Q: The target is a DJ-1/PfpI family protein from Mycoplasmatota.

Target sequence: MKGLILLADYFEDIEALATNDLLRRAKISTELVSMTNSRTVMSQSGLKLQVRKLFSEIKFEDFDFLVIPGGKAVSVTHLESKDTQSAIQYFHENNKLICAICAAPAVLGKHGLLDGKKFTCFPSFEKYAPKGKYLPKKTVVQDGNIITSKAAGTTFDFAYKIISYLLGKDAAKRLSKEIYS

Starting minibinder: SEEELRRHEEAVAEARRILRAALAEYRRRVASGESTEESDERIFREADEKFDEAFRRHGGLPF

Predicted starting complex, target first:
Amino acid sequence: MKGLILLADYFEDIEALATNDLLRRAKISTELVSMTNSRTVMSQSGLKLQVRKLFSEIKFEDFDFLVIPGGKAVSVTHLESKDTQSAIQYFHENNKLICAICAAPAVLGKHGLLDGKKFTCFPSFEKYAPKGKYLPKKTVVQDGNIITSKAAGTTFDFAYKIISYLLGKDAAKRLSKEIYS
Amino acid sequence: SEEELRRHEEAVAEARRILRAALAEYRRRVASGESTEESDERIFREADEKFDEAFRRHGGLPF
């Protein structure tokens, strides 16, 4: 079981890295891919992250679920990206899990995936999903094969919901206890 | 509302221009060998401030 994690410049550090760390602790494989033409991706906090793969080098069918971290990367890249759109469309059309946090749920909303769906997101970005059921007080929301979450501070809830979806609630509870969260 | 979405899209577009300009300046300095920890921090700190202001002008929260 393998996740595809999309990294563009200005990606939110906690949302991307803690999600990746927690998924791997749960024995779920992941690939962090650069949405740019460089294997070095700049985080929102100014870190330079080296990744193995560019988006152009992966095949969607090799992955079981999609993760879109938030941060300023959503404004810089994802909202205008045909590559992000193509990934979202593939995972949707194949009924595979799509996970988005912070501002990233707006990208799902822009492309119609949140119509009639419960979701949460960083405040103000719900405007991209006018036909969605916005739940502003929830830290994480699952509706079918879509998991959304609010912000960097809800990243642990986000990751545990993904683990619960993929491996069951007991796996998420064991991990939470193991790392004292 | 359609009006609220349009205003938010204007903030996003302005923020995009600000952040892309900062990335372009940073890349130019790296390519010319002028990049330092101090100049990098300044470039992105100033961009973050402008980003936050752009969202505040449209009633949004900085993130």

A: Every structure and outcome here is computed, and none is measured.

Q: Should I expect L to G at position 19, with F to Y at position 51, to boost binding?

A: No, expect essentially no change. On the binder's first helix, G19 gives up leucine's packing against target Y10, K72 and V76 but makes a backbone hydrogen bond to Y10. On the second helix, Y51 keeps touching target K72 and adds a hydrogen bond to S75. Gains and losses may cancel, and the starting design remains the running best.

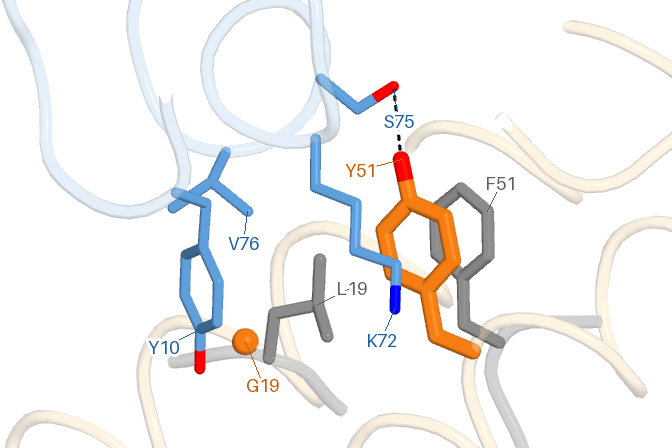
L to G at position 19 and F to Y at position 51, with old side chains gray, new ones orange, and target Y10, K72, S75 and V76 blue. Only one of the repeated predictions is pictured each time, with dashes for its possible hydrogen bonds; the text follows the consensus of the predictions, so the two can differ.

Q: Would L to F at position 5, with F to M at position 51, leave the binder binding any differently from the running best?

A: Yes, more strongly by prediction, and both substitutions carry forward. Binder F5 lies against target K127 and Y128, as leucine did. The flexible M51 touches target Y10 as well as K72, and binder D52 gains a salt bridge to K72. Either substitution could be responsible.

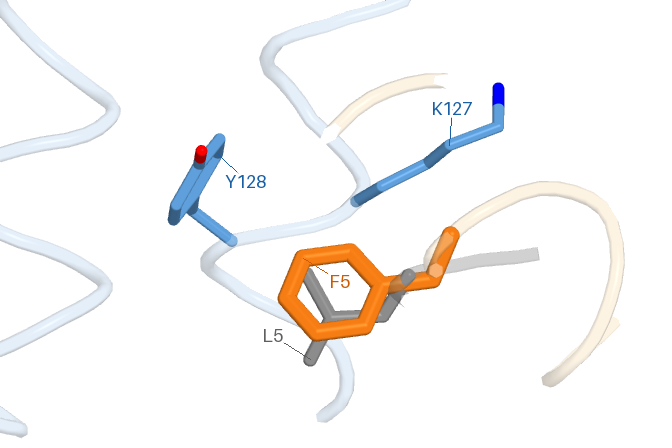
L to F at position 5, beside target K127 and Y128.

Q: Is the variant with L to G at position 19 and P to S at position 62 a stronger or weaker binder than the running best?

A: Much stronger, as modelled, and both are kept. Binder G19 largely withdraws from target Y10 and V76, while loop position 62 only grazes target F122 before and after. Binder L23 now meets target Y10, and binder D48 forms a salt bridge with target K72. Removing bulk or freeing the loop may help the binder settle, but the contacts don't explain so large a gain, and glycine brought no net benefit in its earlier pairing.

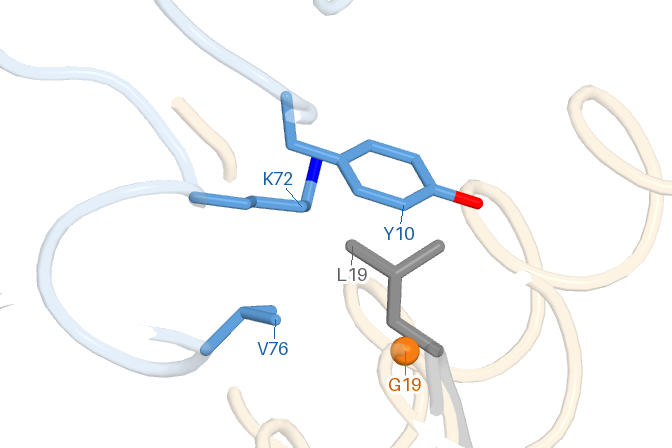
L to G at position 19, near target Y10, K72 and V76.

Q: Should M to F at position 51, with L to F at position 61, be considered a gain-of-binding variant?

A: No, it is predicted to lose a great deal of binding. Binder F51 adds contact with target V76, and F61 stays against target F122 and P123, but binder D52 loses its salt bridge to target K72. The rigid rings may fit less well than the aliphatic chains they replace.

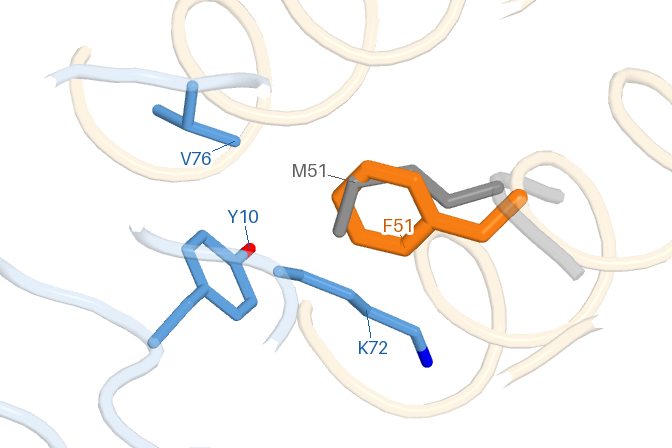
M to F at position 51, among target Y10, K72 and V76.

Q: Should I expect a boost from L to V at position 23 and F to L at position 44?

A: No, expect about the same binding, so neither is kept. Binder V23 still touches target D9 and Y10. Binder L44 still rests on target Y10 and M42, adding a backbone hydrogen bond to Y10. Smaller hydrophobic side chains seem able to cover this patch.

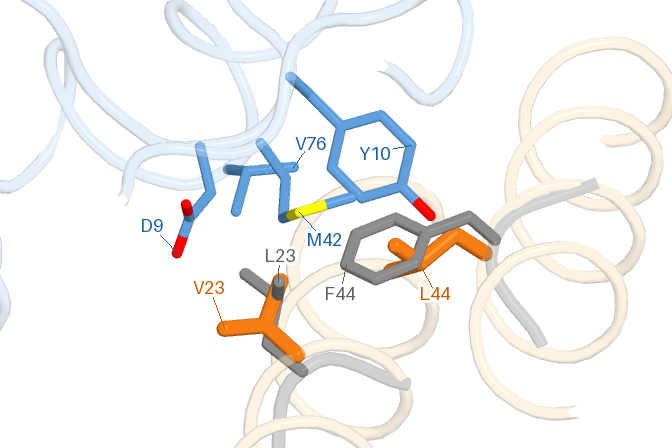
L to V at position 23 and F to L at position 44, near target D9, Y10 and M42.

Q: Would Y to D at position 26, with F to L at position 55, make any difference to binding?

A: Yes, the model has it binding more weakly. Binder Y26 lay against target M42, whereas the short, charged D26 scarcely reaches target K48. Binder L55 loses phenylalanine's contact with target F125. Both remove an aromatic ring from a hydrophobic partner, so either could account for the decline.

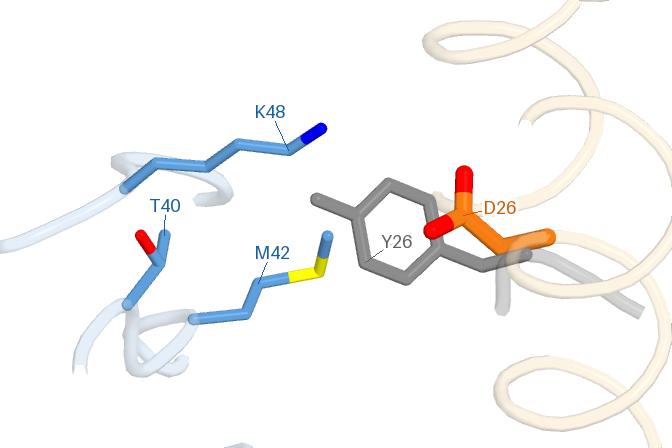
Y to D at position 26, near target T40, M42 and K48.

Q: Is the variant with G to A at position 19 and D to Q at position 48 stronger or weaker?

A: Weaker, by prediction. Binder A19 restores packing with target Y10 and V76. Binder Q48 trades the salt bridge to target K72 for a hydrogen bond, and also reaches target Y10 and the Q44 backbone. Further off, binder R20 loses its hydrogen bond to the target's V76 backbone. The added methyl may crowd the helix, though its effect isn't isolated.

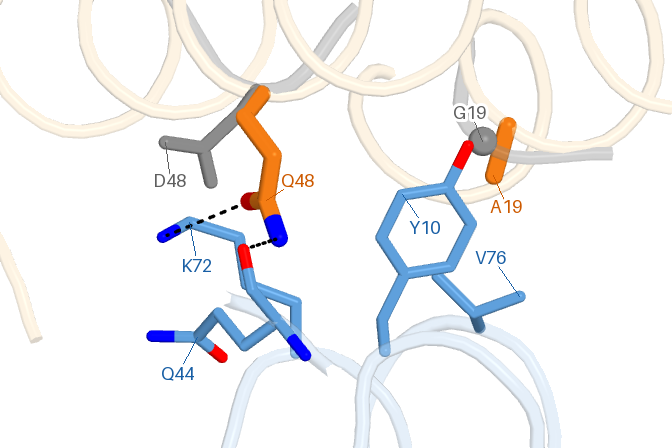
D to Q at position 48 and G to A at position 19, near target Y10, Q44, K72 and V76.

Q: Does A to N at position 22, with D to E at position 40, count as a gain-of-binding variant?

A: No, it loses predicted binding. Binder N22 hydrogen-bonds to target Y10, which alanine only brushed. Binder E40 retains the salt bridge to target K48 but no longer nestles against it. The new hydrogen bond may not repay the cost of shedding water from a polar group.

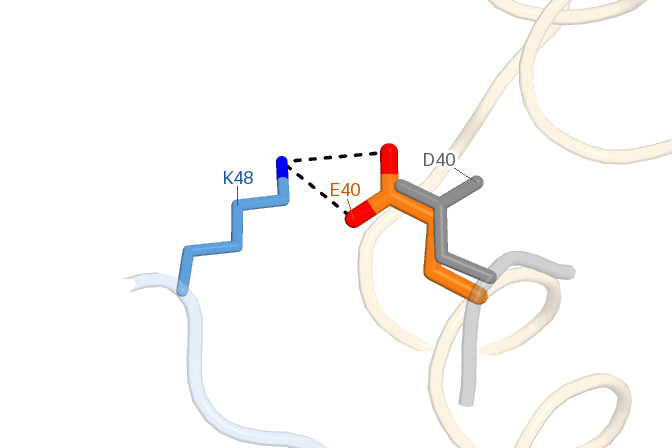
D to E at position 40, beside target K48.

Q: Should I expect F to M at position 5 and R to K at position 16 to boost binding?

A: No, expect a decline. Binder M5 keeps target K127 but lets go of Y128. Binder R16 had a salt bridge to target E80, a hydrogen bond to the S75 backbone and packing on V76, while K16 merely touches E80. Lysine preserves the charge but apparently cannot stand in for arginine's broad guanidinium group.

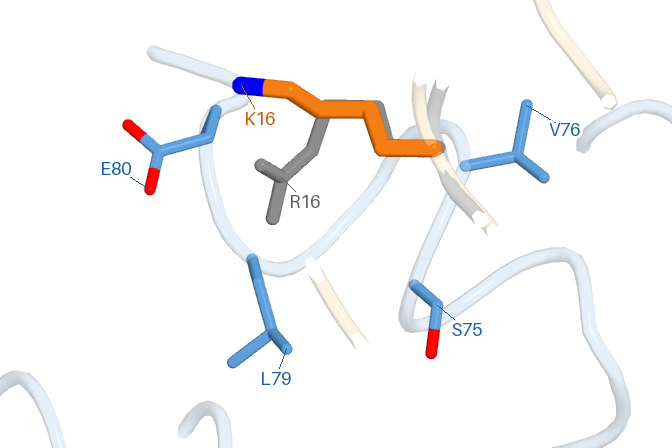
R to K at position 16, near target S75, V76, L79 and E80.

Q: Would V to A at position 12, with E to A at position 46, bind any differently?

A: Yes, far more weakly in the model. Binder V12 sits against target S75 and F125, and alanine is too short to keep that packing. Binder position 46 has no lasting target contact either way. A gap at position 12 is the likelier cause, though an indirect effect from position 46 is possible.

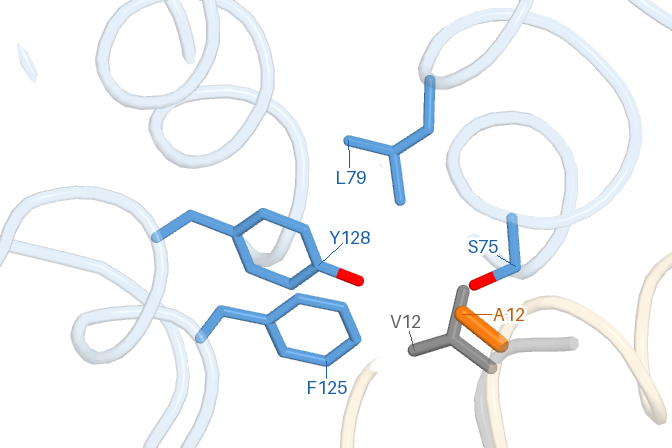
V to A at position 12, near target S75, L79, F125 and Y128.

Q: Is the variant with F to H at position 5 and S to A at position 62 stronger or weaker?

A: Neither, it is predicted to be about on par and is not kept. Binder H5 holds target K127 but loses Y128, and A62 skims target F122 as serine did. This suggests that neither the Y128 contact from position 5 nor the serine hydroxyl is essential.

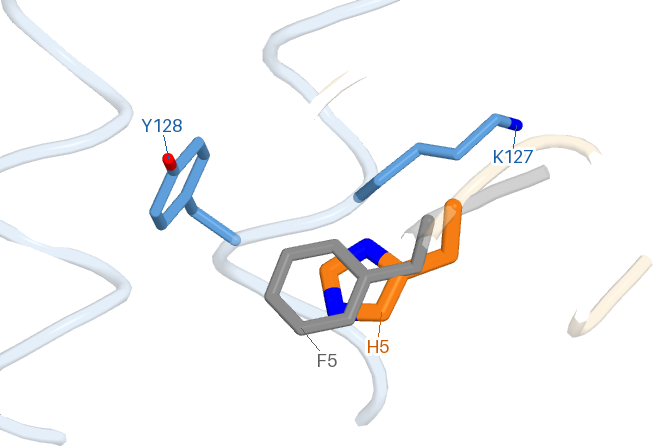
F to H at position 5, beside target K127 and Y128.

Q: Should V to Y at position 12, with L to Y at position 61, be considered a gain-of-binding variant?

A: No, the computed loss is large. Binder Y12 leaves target S75, hydrogen-bonds to S124 and presses on F125 and Y128. Binder H8 loses both those aromatic partners, and binder F55 loses F125. Binder Y61 keeps target F122 and P123. Tyrosine at 12 probably displaces its neighbors, but position 61 is also suspect, since both variants with a ring there fare badly.

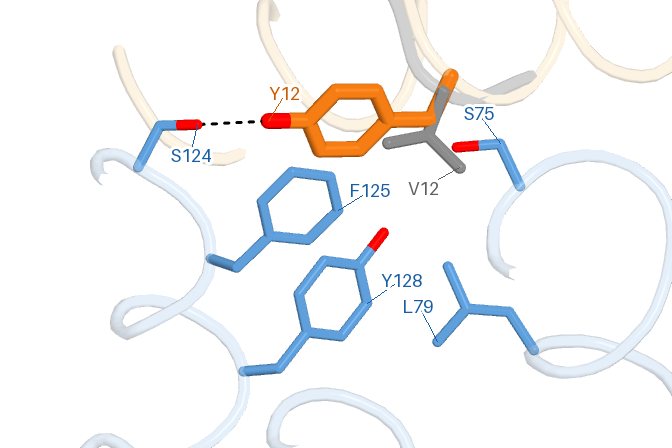
V to Y at position 12, among target S75, L79, S124, F125 and Y128.

Q: Should I expect a boost from L to Y at position 23 and S to N at position 62?

A: No, a decline is likely. Binder Y23 abandons target D9 and Y10 for T36, while N62 remains at the fringe of target F122. Since valine kept leucine's contacts at position 23, tyrosine may simply be too large for that spot.

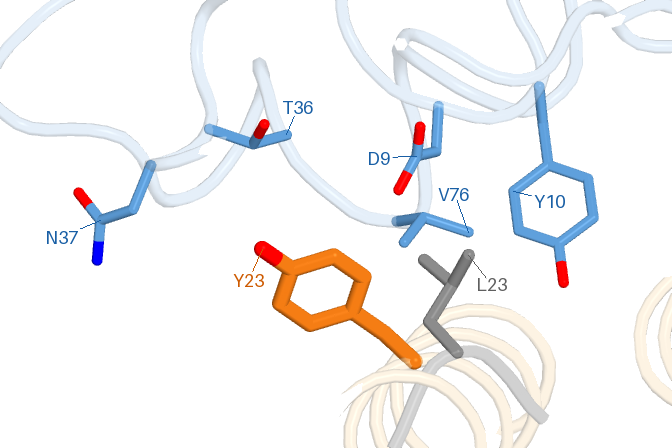
L to Y at position 23, near target D9, Y10 and T36.

Q: Would R to W at position 27, with D to I at position 48, change binding?

A: Yes, it is predicted to bind more strongly, and becomes the running best with both substitutions. Binder W27 gives up a salt bridge to target D9 and leans on S38. Binder I48 gives up one to target K72 and fits against Y10, Q44 and K72. Binder F55 also gains target K72, and F63 gains target C102. Hydrophobic packing around the tyrosine ring and lysine's carbon chain plausibly outweighs the lost charge pairs, although the credit can't be divided.

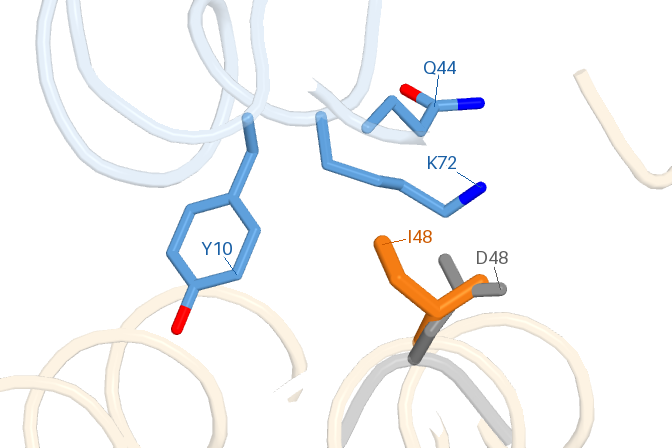
D to I at position 48, among target Y10, Q44 and K72.

Q: Is the variant with F to L at position 55 and L to M at position 61 stronger or weaker?

A: Weaker, as computed. Binder M61 keeps target F122 and P123. Binder L55 holds target K72 but loses F125, as does binder V12. Both variants with leucine at 55 lose that contact and decline, which suggests that the ring matters.

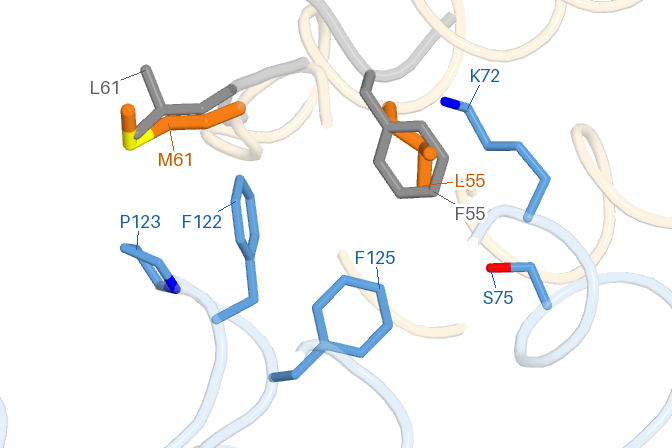
L to M at position 61 and F to L at position 55, near target K72, F122, P123 and F125.

Q: Does H to F at position 8, with F to Q at position 44, gain binding?

A: No, the predicted effect is neutral, and the running best stands. Binder F8 retains target S124, F125 and Y128 and adds K127. Binder Q44 still lies along target Y10 and M42, with a hydrogen bond to Y10. Both positions seem tolerant, unless opposing effects cancel.

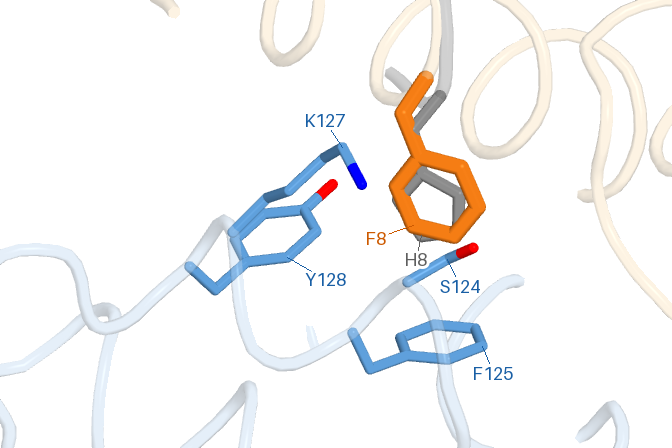
H to F at position 8, beside target S124, F125, K127 and Y128.

Q: Should I expect R to V at position 16 and F to Y at position 44 to boost binding?

A: No, expect a steep decline. Binder V16 loses the salt bridge to target E80 and the hydrogen bond to the S75 backbone. Binder Y44 keeps target Y10 and M42, but the whole binder shifts. Losing arginine is the likelier cause, given the lysine variant's decline, though the added hydroxyl could contribute.

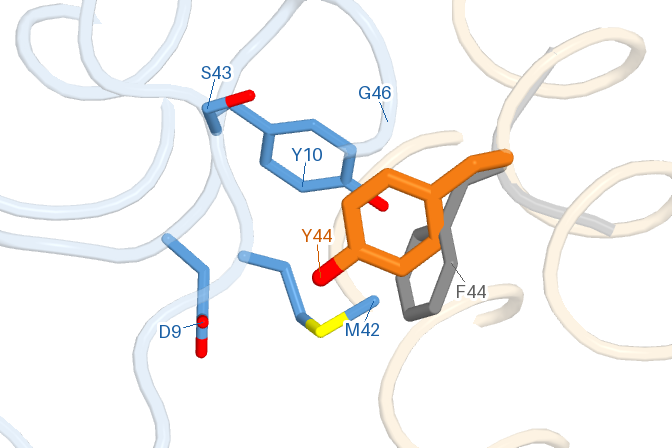
F to Y at position 44, near target D9, Y10 and M42.

Q: Which design is best overall?

A: The one that carries F5, G19, W27, I48, M51 and S62. It is predicted to bind far better than the start, with a confidently modelled interface.

Final sequence: SEEEFRRHEEAVAEARRIGRAALAEYWRRVASGESTEESDERIFREAIEKMDEAFRRHGGLSF

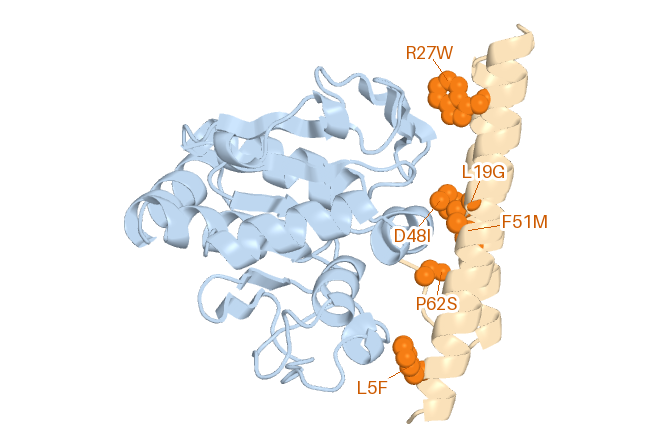
The final complex, with the target pale blue, the binder pale orange and side chains that differ from the start as orange spheres.

Q: What does this target want from a binder?

A: The predictions favor hydrophobic cover around target Y10 and K72, supplied by binder L23, F44, I48 and M51, with glycine at 19 and D52 pairing with K72. Around target F122, P123 and F125, they favor a mid-sized valine at binder position 12, phenylalanine at 55 and leucine at 61, alongside the untested F63. They also favor binder R16, which links target E80 to the S75 backbone.

Binder positions 5, 8, 44 and 62 appear to allow some variation. The predictions argue against shrinking or greatly enlarging position 12, replacing R16, removing the rings at 26 and 55, or putting rings at 23 and 61. Because substitutions always come in pairs, each of these preferences is an inference.